The target is a YadA-like family protein from Providencia stuartii.

Target sequence: MEDIYRELEPKMSEIDKNTQQAISHNNLHIYDKIDLADKKYHKKHSENVKKLTVLREDFNKAQSENTAHFSQMEKKISKTTKQAYSGIASVAAMSNIPYAMNTRFSLGAGLGNYRNGNAVAVGAQYQIKENVNLRSSVSWNNSDSAVVGAGVAISW

Starting minibinder sequence: GLREQIAEQEELGMESHMRAVGLALRLQEVKAKIEEEPTPELLAEEEELKRQLKEAAALTAEIAARIAKLQKELAAQEAAESHHN

All structures and binding effects described here are model predictions, and experiments might show something different.

## Step 1: H17Q/A24V

The double change H17Q/A24V makes the design less likely to bind, by the model. In the parent, H17 on the binder's first helix lies against target residues G123, A124 and S137 and hydrogen bonds to S136, including its backbone. A24, on the same helix, only grazes the target's V138, A146 and V148. The variant cannot be placed on the target with confidence, so its contacts are unknown. Losing the histidine ring or adding a branched side chain could each be responsible. The parent is kept.

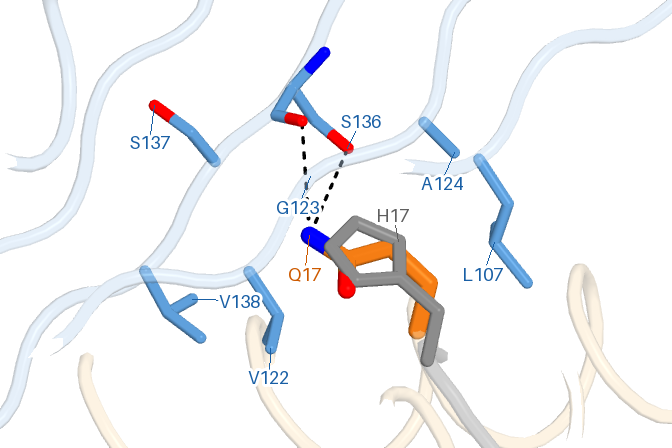
H17Q near target residues G123, A124, S136 and S137, with the old side chain in gray, the new one in orange and the target's residues in blue. These views use one predicted model apiece and draw its polar contacts as dashes; some don't hold up in repeat predictions, and the text doesn't count them.

## Step 2: K31R/K50Y

K31R/K50Y is expected to reduce affinity. Both binder lysines meet the target's D144: K31 on helix 1 hydrogen bonds to its backbone, and K50 on helix 2 forms a salt bridge with it. R31 preserves the hydrogen bond but gives up the lysine's packing against target S145. Y50 lies against target W140 and D144 but, being uncharged, cannot form the salt bridge. The larger side chains may fit this spot poorly, although their effects cannot be separated. Neither is retained.

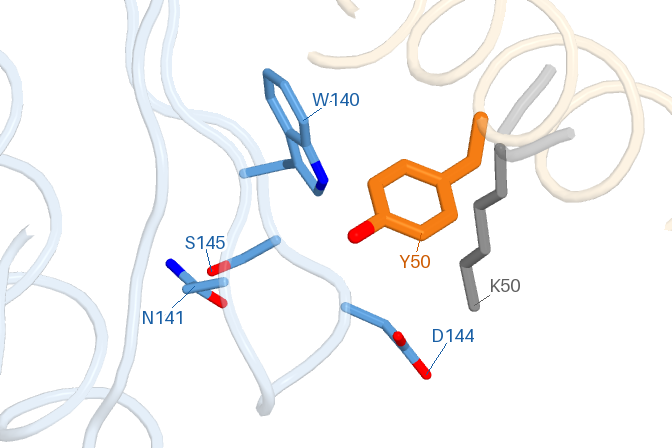
K50Y with the target's W140, N141, D144 and S145.

## Step 3: Q28F/K50H

With Q28F/K50H, the model rates the design less likely to bind. Q28, on binder helix 1, hydrogen bonds to the backbone of target A146, whereas F28 packs against A146 and V148. H50 exchanges the salt bridge with target D144 for a backbone hydrogen bond. The binder's L25 also loses contact with V148, so the phenyl ring may be displacing existing packing instead of adding to it. The parent stands.

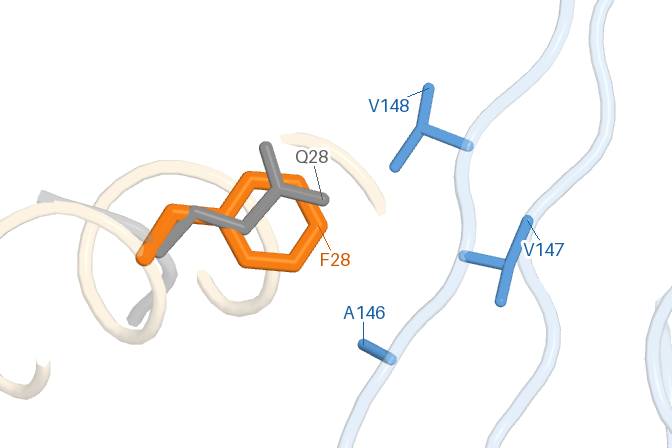
Q28F beside target residues A146, V147 and V148.

## Step 4: K31Q

K31Q is expected to enhance affinity. The glutamine keeps the hydrogen bond to the backbone of target D144 and no longer packs against target S145. No new contact explains the gain, though it suggests that a neutral amide serves this backbone interaction without any need for a positive charge. The K31Q design becomes the parent.

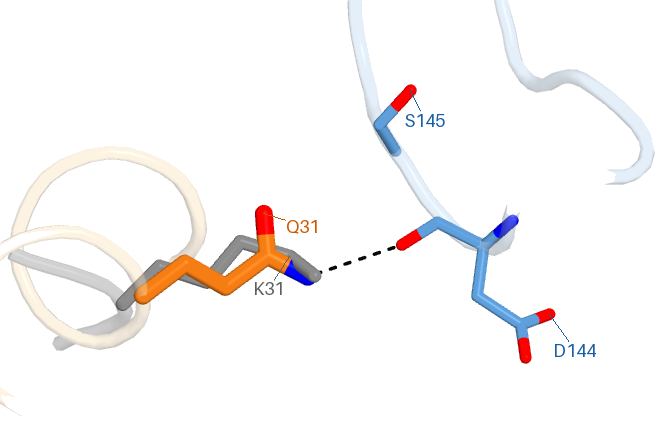
K31Q with the target's D144 and S145.

## Step 5: T60L

T60L is predicted to reduce affinity sharply. On binder helix 2, both threonine and leucine rest against the target's L107 and V122, a hydrophobic pair that might seem to invite leucine. Elsewhere, however, binder K54 loses target W140 and binder I63 loses L107, while binder M14 gains target Y126. A plausible inference is that the larger side chain shifts helix 2 on the strands it covers. T60 stays.

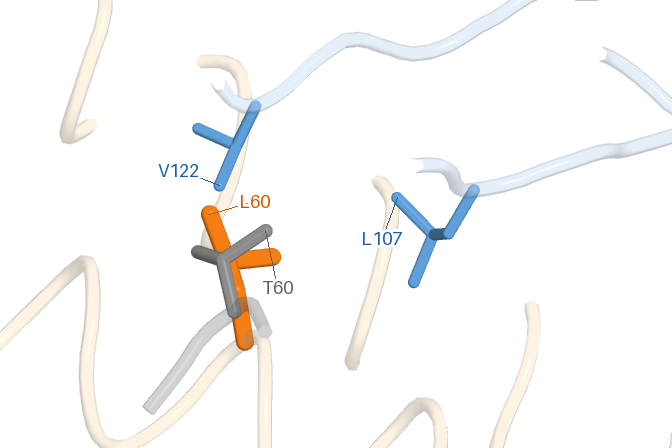
T60L next to target residues L107 and V122.

## Step 6: L43K

L43K leaves predicted affinity essentially unchanged. Neither side chain at this position on binder helix 2 makes a persistent contact with the target, which probably explains why replacing a hydrophobic residue with a charged one matters so little. The change is not carried forward.

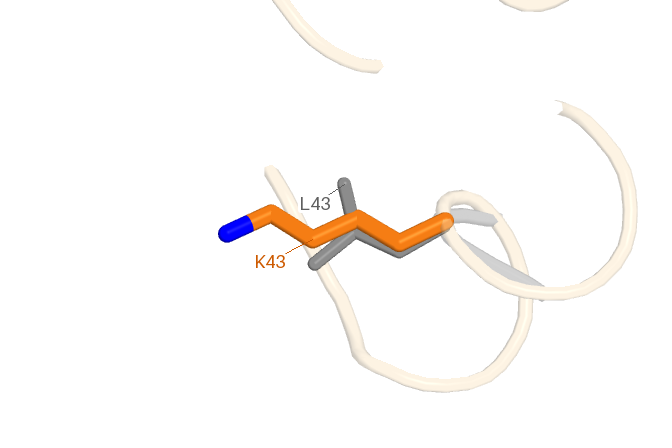
L43K, with no target residue near enough to be drawn.

## Step 7: A24P/Q31M

The A24P/Q31M variant is far less likely to bind, by the model. No reliable bound structure emerges to compare with the parent, where A24 lightly touches the target and Q31 hydrogen bonds to target D144. Chemistry offers two possible causes. Proline lacks the backbone NH needed in the middle of a helix, and the methionine side chain cannot replace glutamine as a hydrogen bond donor. Both changes are discarded.

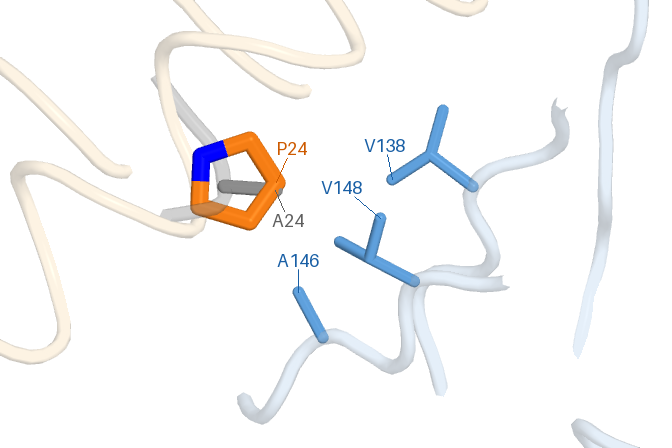
A24P near the target's V138, A146 and V148.

## Step 8: M14V/Q28M

A large loss of affinity is expected from M14V/Q28M. On binder helix 1, V14 still contacts target F105, as M14 does. M28 loses the hydrogen bond to target A146 and only brushes A146 and V148, while binder I63 comes away from target L107. Valine is shorter than methionine and less favorable in a helix, and M28 supplies little packing in return for the lost bond. Either could contribute, and the parent is kept.

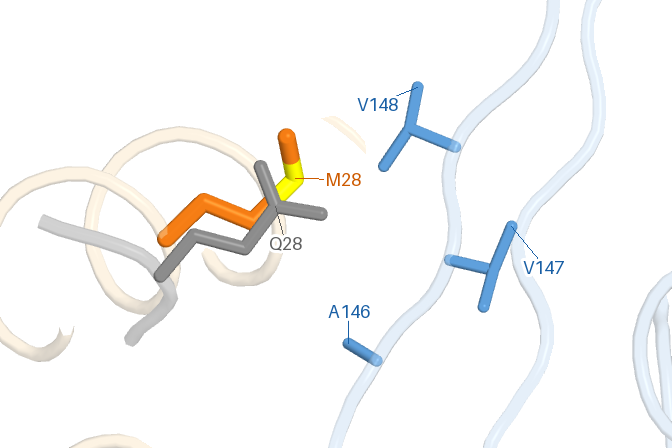
Q28M with target residues A146, V147 and V148.

## Step 9: Q28N

Q28N is expected to have little effect on affinity. Asparagine is one methylene shorter than glutamine, and N28 makes only glancing contact with target A146, without the backbone hydrogen bond. That bond therefore appears dispensable, and its loss alone is unlikely to explain steps 3 and 8. Those results may instead reflect the larger hydrophobic side chains or the accompanying changes. Q28 remains.

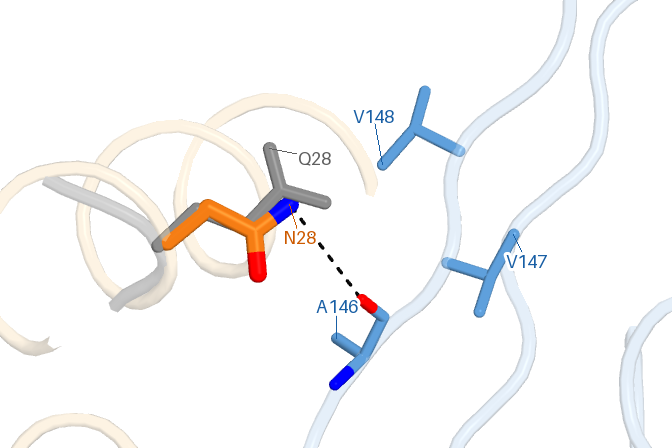
Q28N alongside the target's A146, V147 and V148.

## Step 10: G13M

By the model, G13M makes binding much less likely. G13, on binder helix 1, hardly touches target L107, and methionine packs against it. That gain comes with losses across the interface: binder H17 parts from target S137, K54 from target W140, and T60 from target V122. The methionine probably acts as a wedge where glycine lets the helix lie close. The parent keeps G13.

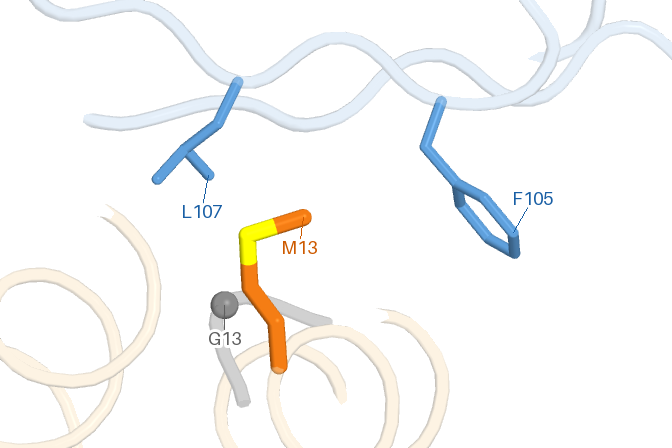
G13M beside target residues F105 and L107.

## Step 11: A64R

A64R is expected to lower affinity. A64, on binder helix 2, packs against target L107, and arginine reaches both L107 and G108. The binder's neighboring T60 and I63, however, both lose L107. A long, charged side chain seems to disturb the compact cluster around this leucine, so A64 is retained.

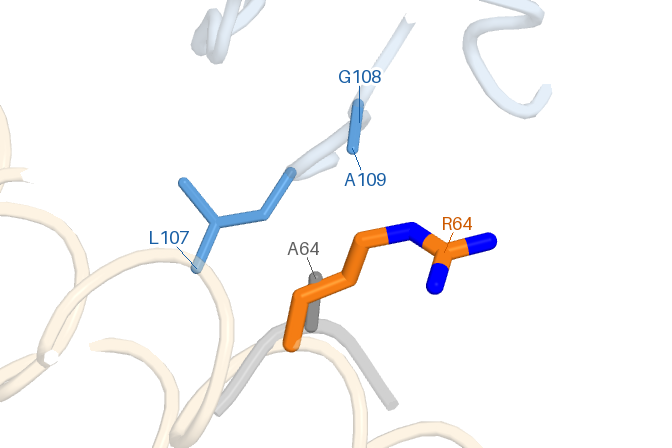
A64R with the target's L107, G108 and A109.

## Step 12: E10M/V21Y

The E10M/V21Y design is about as likely to bind as the parent, by the model. Both changes lie on binder helix 1. M10 packs against target F105, as E10 does. Y21 turns the valine's faint contacts with target S136, V138 and V148 into fuller packing, but binder L25 loses V148. The gain and loss may cancel, although opposing effects of the two changes are also possible. Neither is adopted.

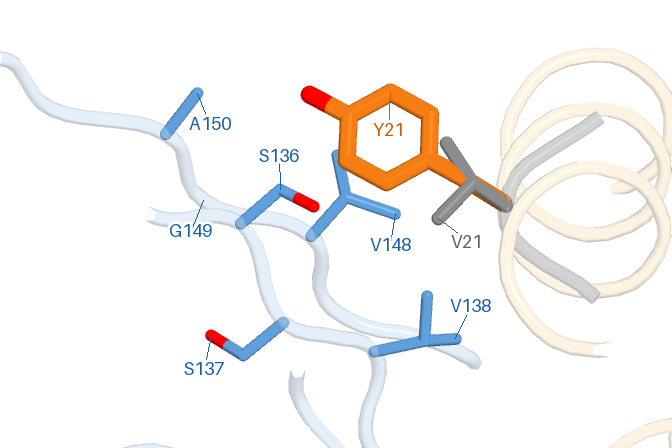
V21Y among target residues S136, V138 and V148 and their neighbors.

## Step 13: A24S

A reduction in affinity is predicted for A24S. Serine skims the target's V138, A146 and V148 just as alanine does, so the contacts do not explain the result. One possibility is that its hydroxyl is poorly accommodated beside these nonpolar side chains, where it gains no hydrogen bond to the target. The parent is unchanged.

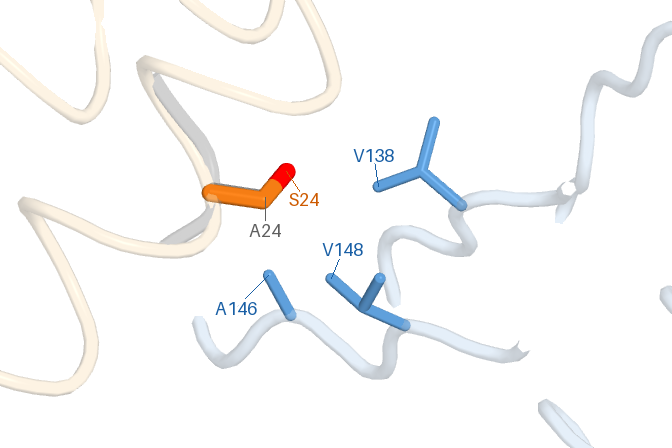
A24S facing the target's V138, A146 and V148.

## Step 14: A24G/A57M

A24G/A57M makes the design more likely to bind, by the model. G24 keeps the same light contacts as alanine. On binder helix 2, A57 scarcely reaches target V122, whereas M57 spreads across V120, A121, V122, V138, S139 and W140. Binder M14 also gains target Y126, and H17 gains V122. The flexible, nonpolar methionine appears to fill unused space over the strands, and glycine may let helix 1 settle closer. Neither change is tested alone, so the credit belongs to the pair. Both join K31Q in the new parent.

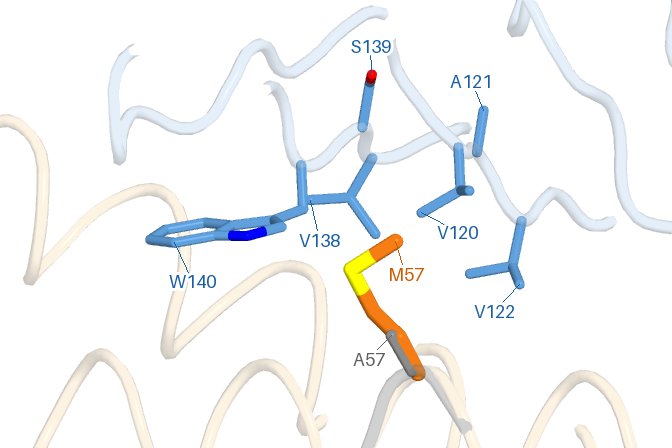
A57M with target residues V120, A121, V122, V138, S139 and W140.

## Step 15: K50N

Predicted affinity holds about steady with K50N. In this parent, K50 packs against target W140 and D144 and forms the salt bridge with D144. N50 still touches D144 and hydrogen bonds to W140, while binder L27 loses its contact with W140. The salt bridge thus seems replaceable, which cautions against blaming its loss alone for steps 2 and 3. K50 is kept.

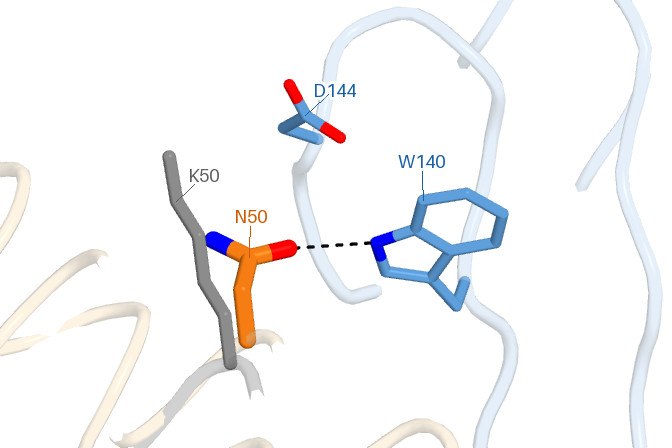
K50N beside the target's W140 and D144.

## Step 16: K54E/I67L

K54E/I67L is expected neither to enhance nor to reduce affinity appreciably. On binder helix 2, E54 replaces the lysine's packing against target W140 with a hydrogen bond to it. I67 only grazes target F105 and L107, while L67 packs against L107. The interface appears to tolerate this pair, charge reversal included, but neither change is carried forward.

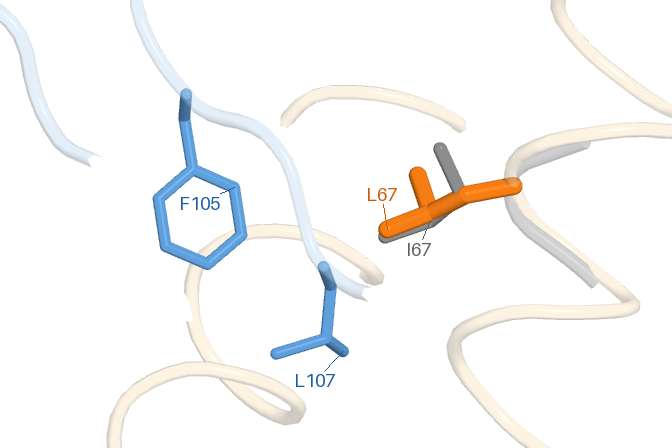
I67L near target residues F105 and L107.

## The final design

The best design is the parent from step 14, carrying A24G/K31Q/A57M. By the model, it is far more likely to bind than the starting design, and its interface is predicted with confidence.

Final sequence: GLREQIAEQEELGMESHMRAVGLGLRLQEVQAKIEEEPTPELLAEEEELKRQLKEAMALTAEIAARIAKLQKELAAQEAAESHHN

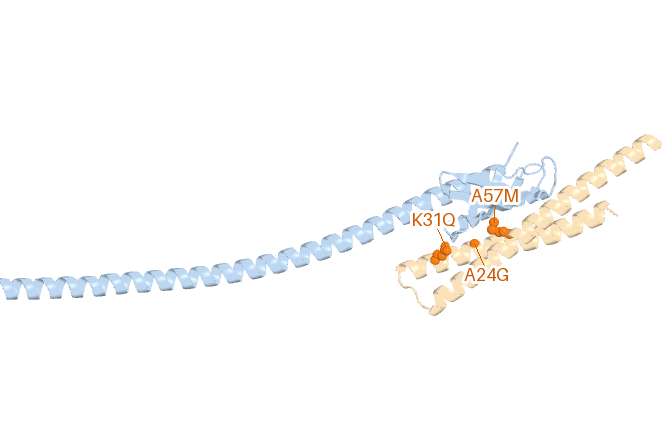
The final complex, with the target in pale blue, the binder in pale orange and the side chains that differ from the start as orange spheres.

## What the target wants from a binder

The predictions favor two helices lying closely across the target's largely nonpolar strands. On binder helix 2, a long, flexible hydrophobic residue at 57 covers the patch around target V122, V138 and W140, with binder L27, K50, L53 and K54 also packing against W140. Binder T60, I63 and A64 gather around target L107, where compact side chains are preferred at 60 and 64.

On binder helix 1, E10 and M14 meet target F105, and V21 and L25 cover target V138 and V148. H17 combines packing with hydrogen bonds to target S136 and is worth preserving, although it is never changed alone. The best design has glycine at both 13 and 24, and a neutral amide is favored at 31 for the backbone of target D144. Binder positions 28 and 50 accept asparagine, so their original polar interactions appear negotiable.

The predictions argue against added bulk at binder positions 13, 60 and 64, and against serine at 24. Valine or proline at 24, large hydrophobic residues at 28 and rings at 50 are also suspect, though seen only in paired changes. Overall, a larger side chain is favored where it adds packing and leaves the surrounding contacts intact.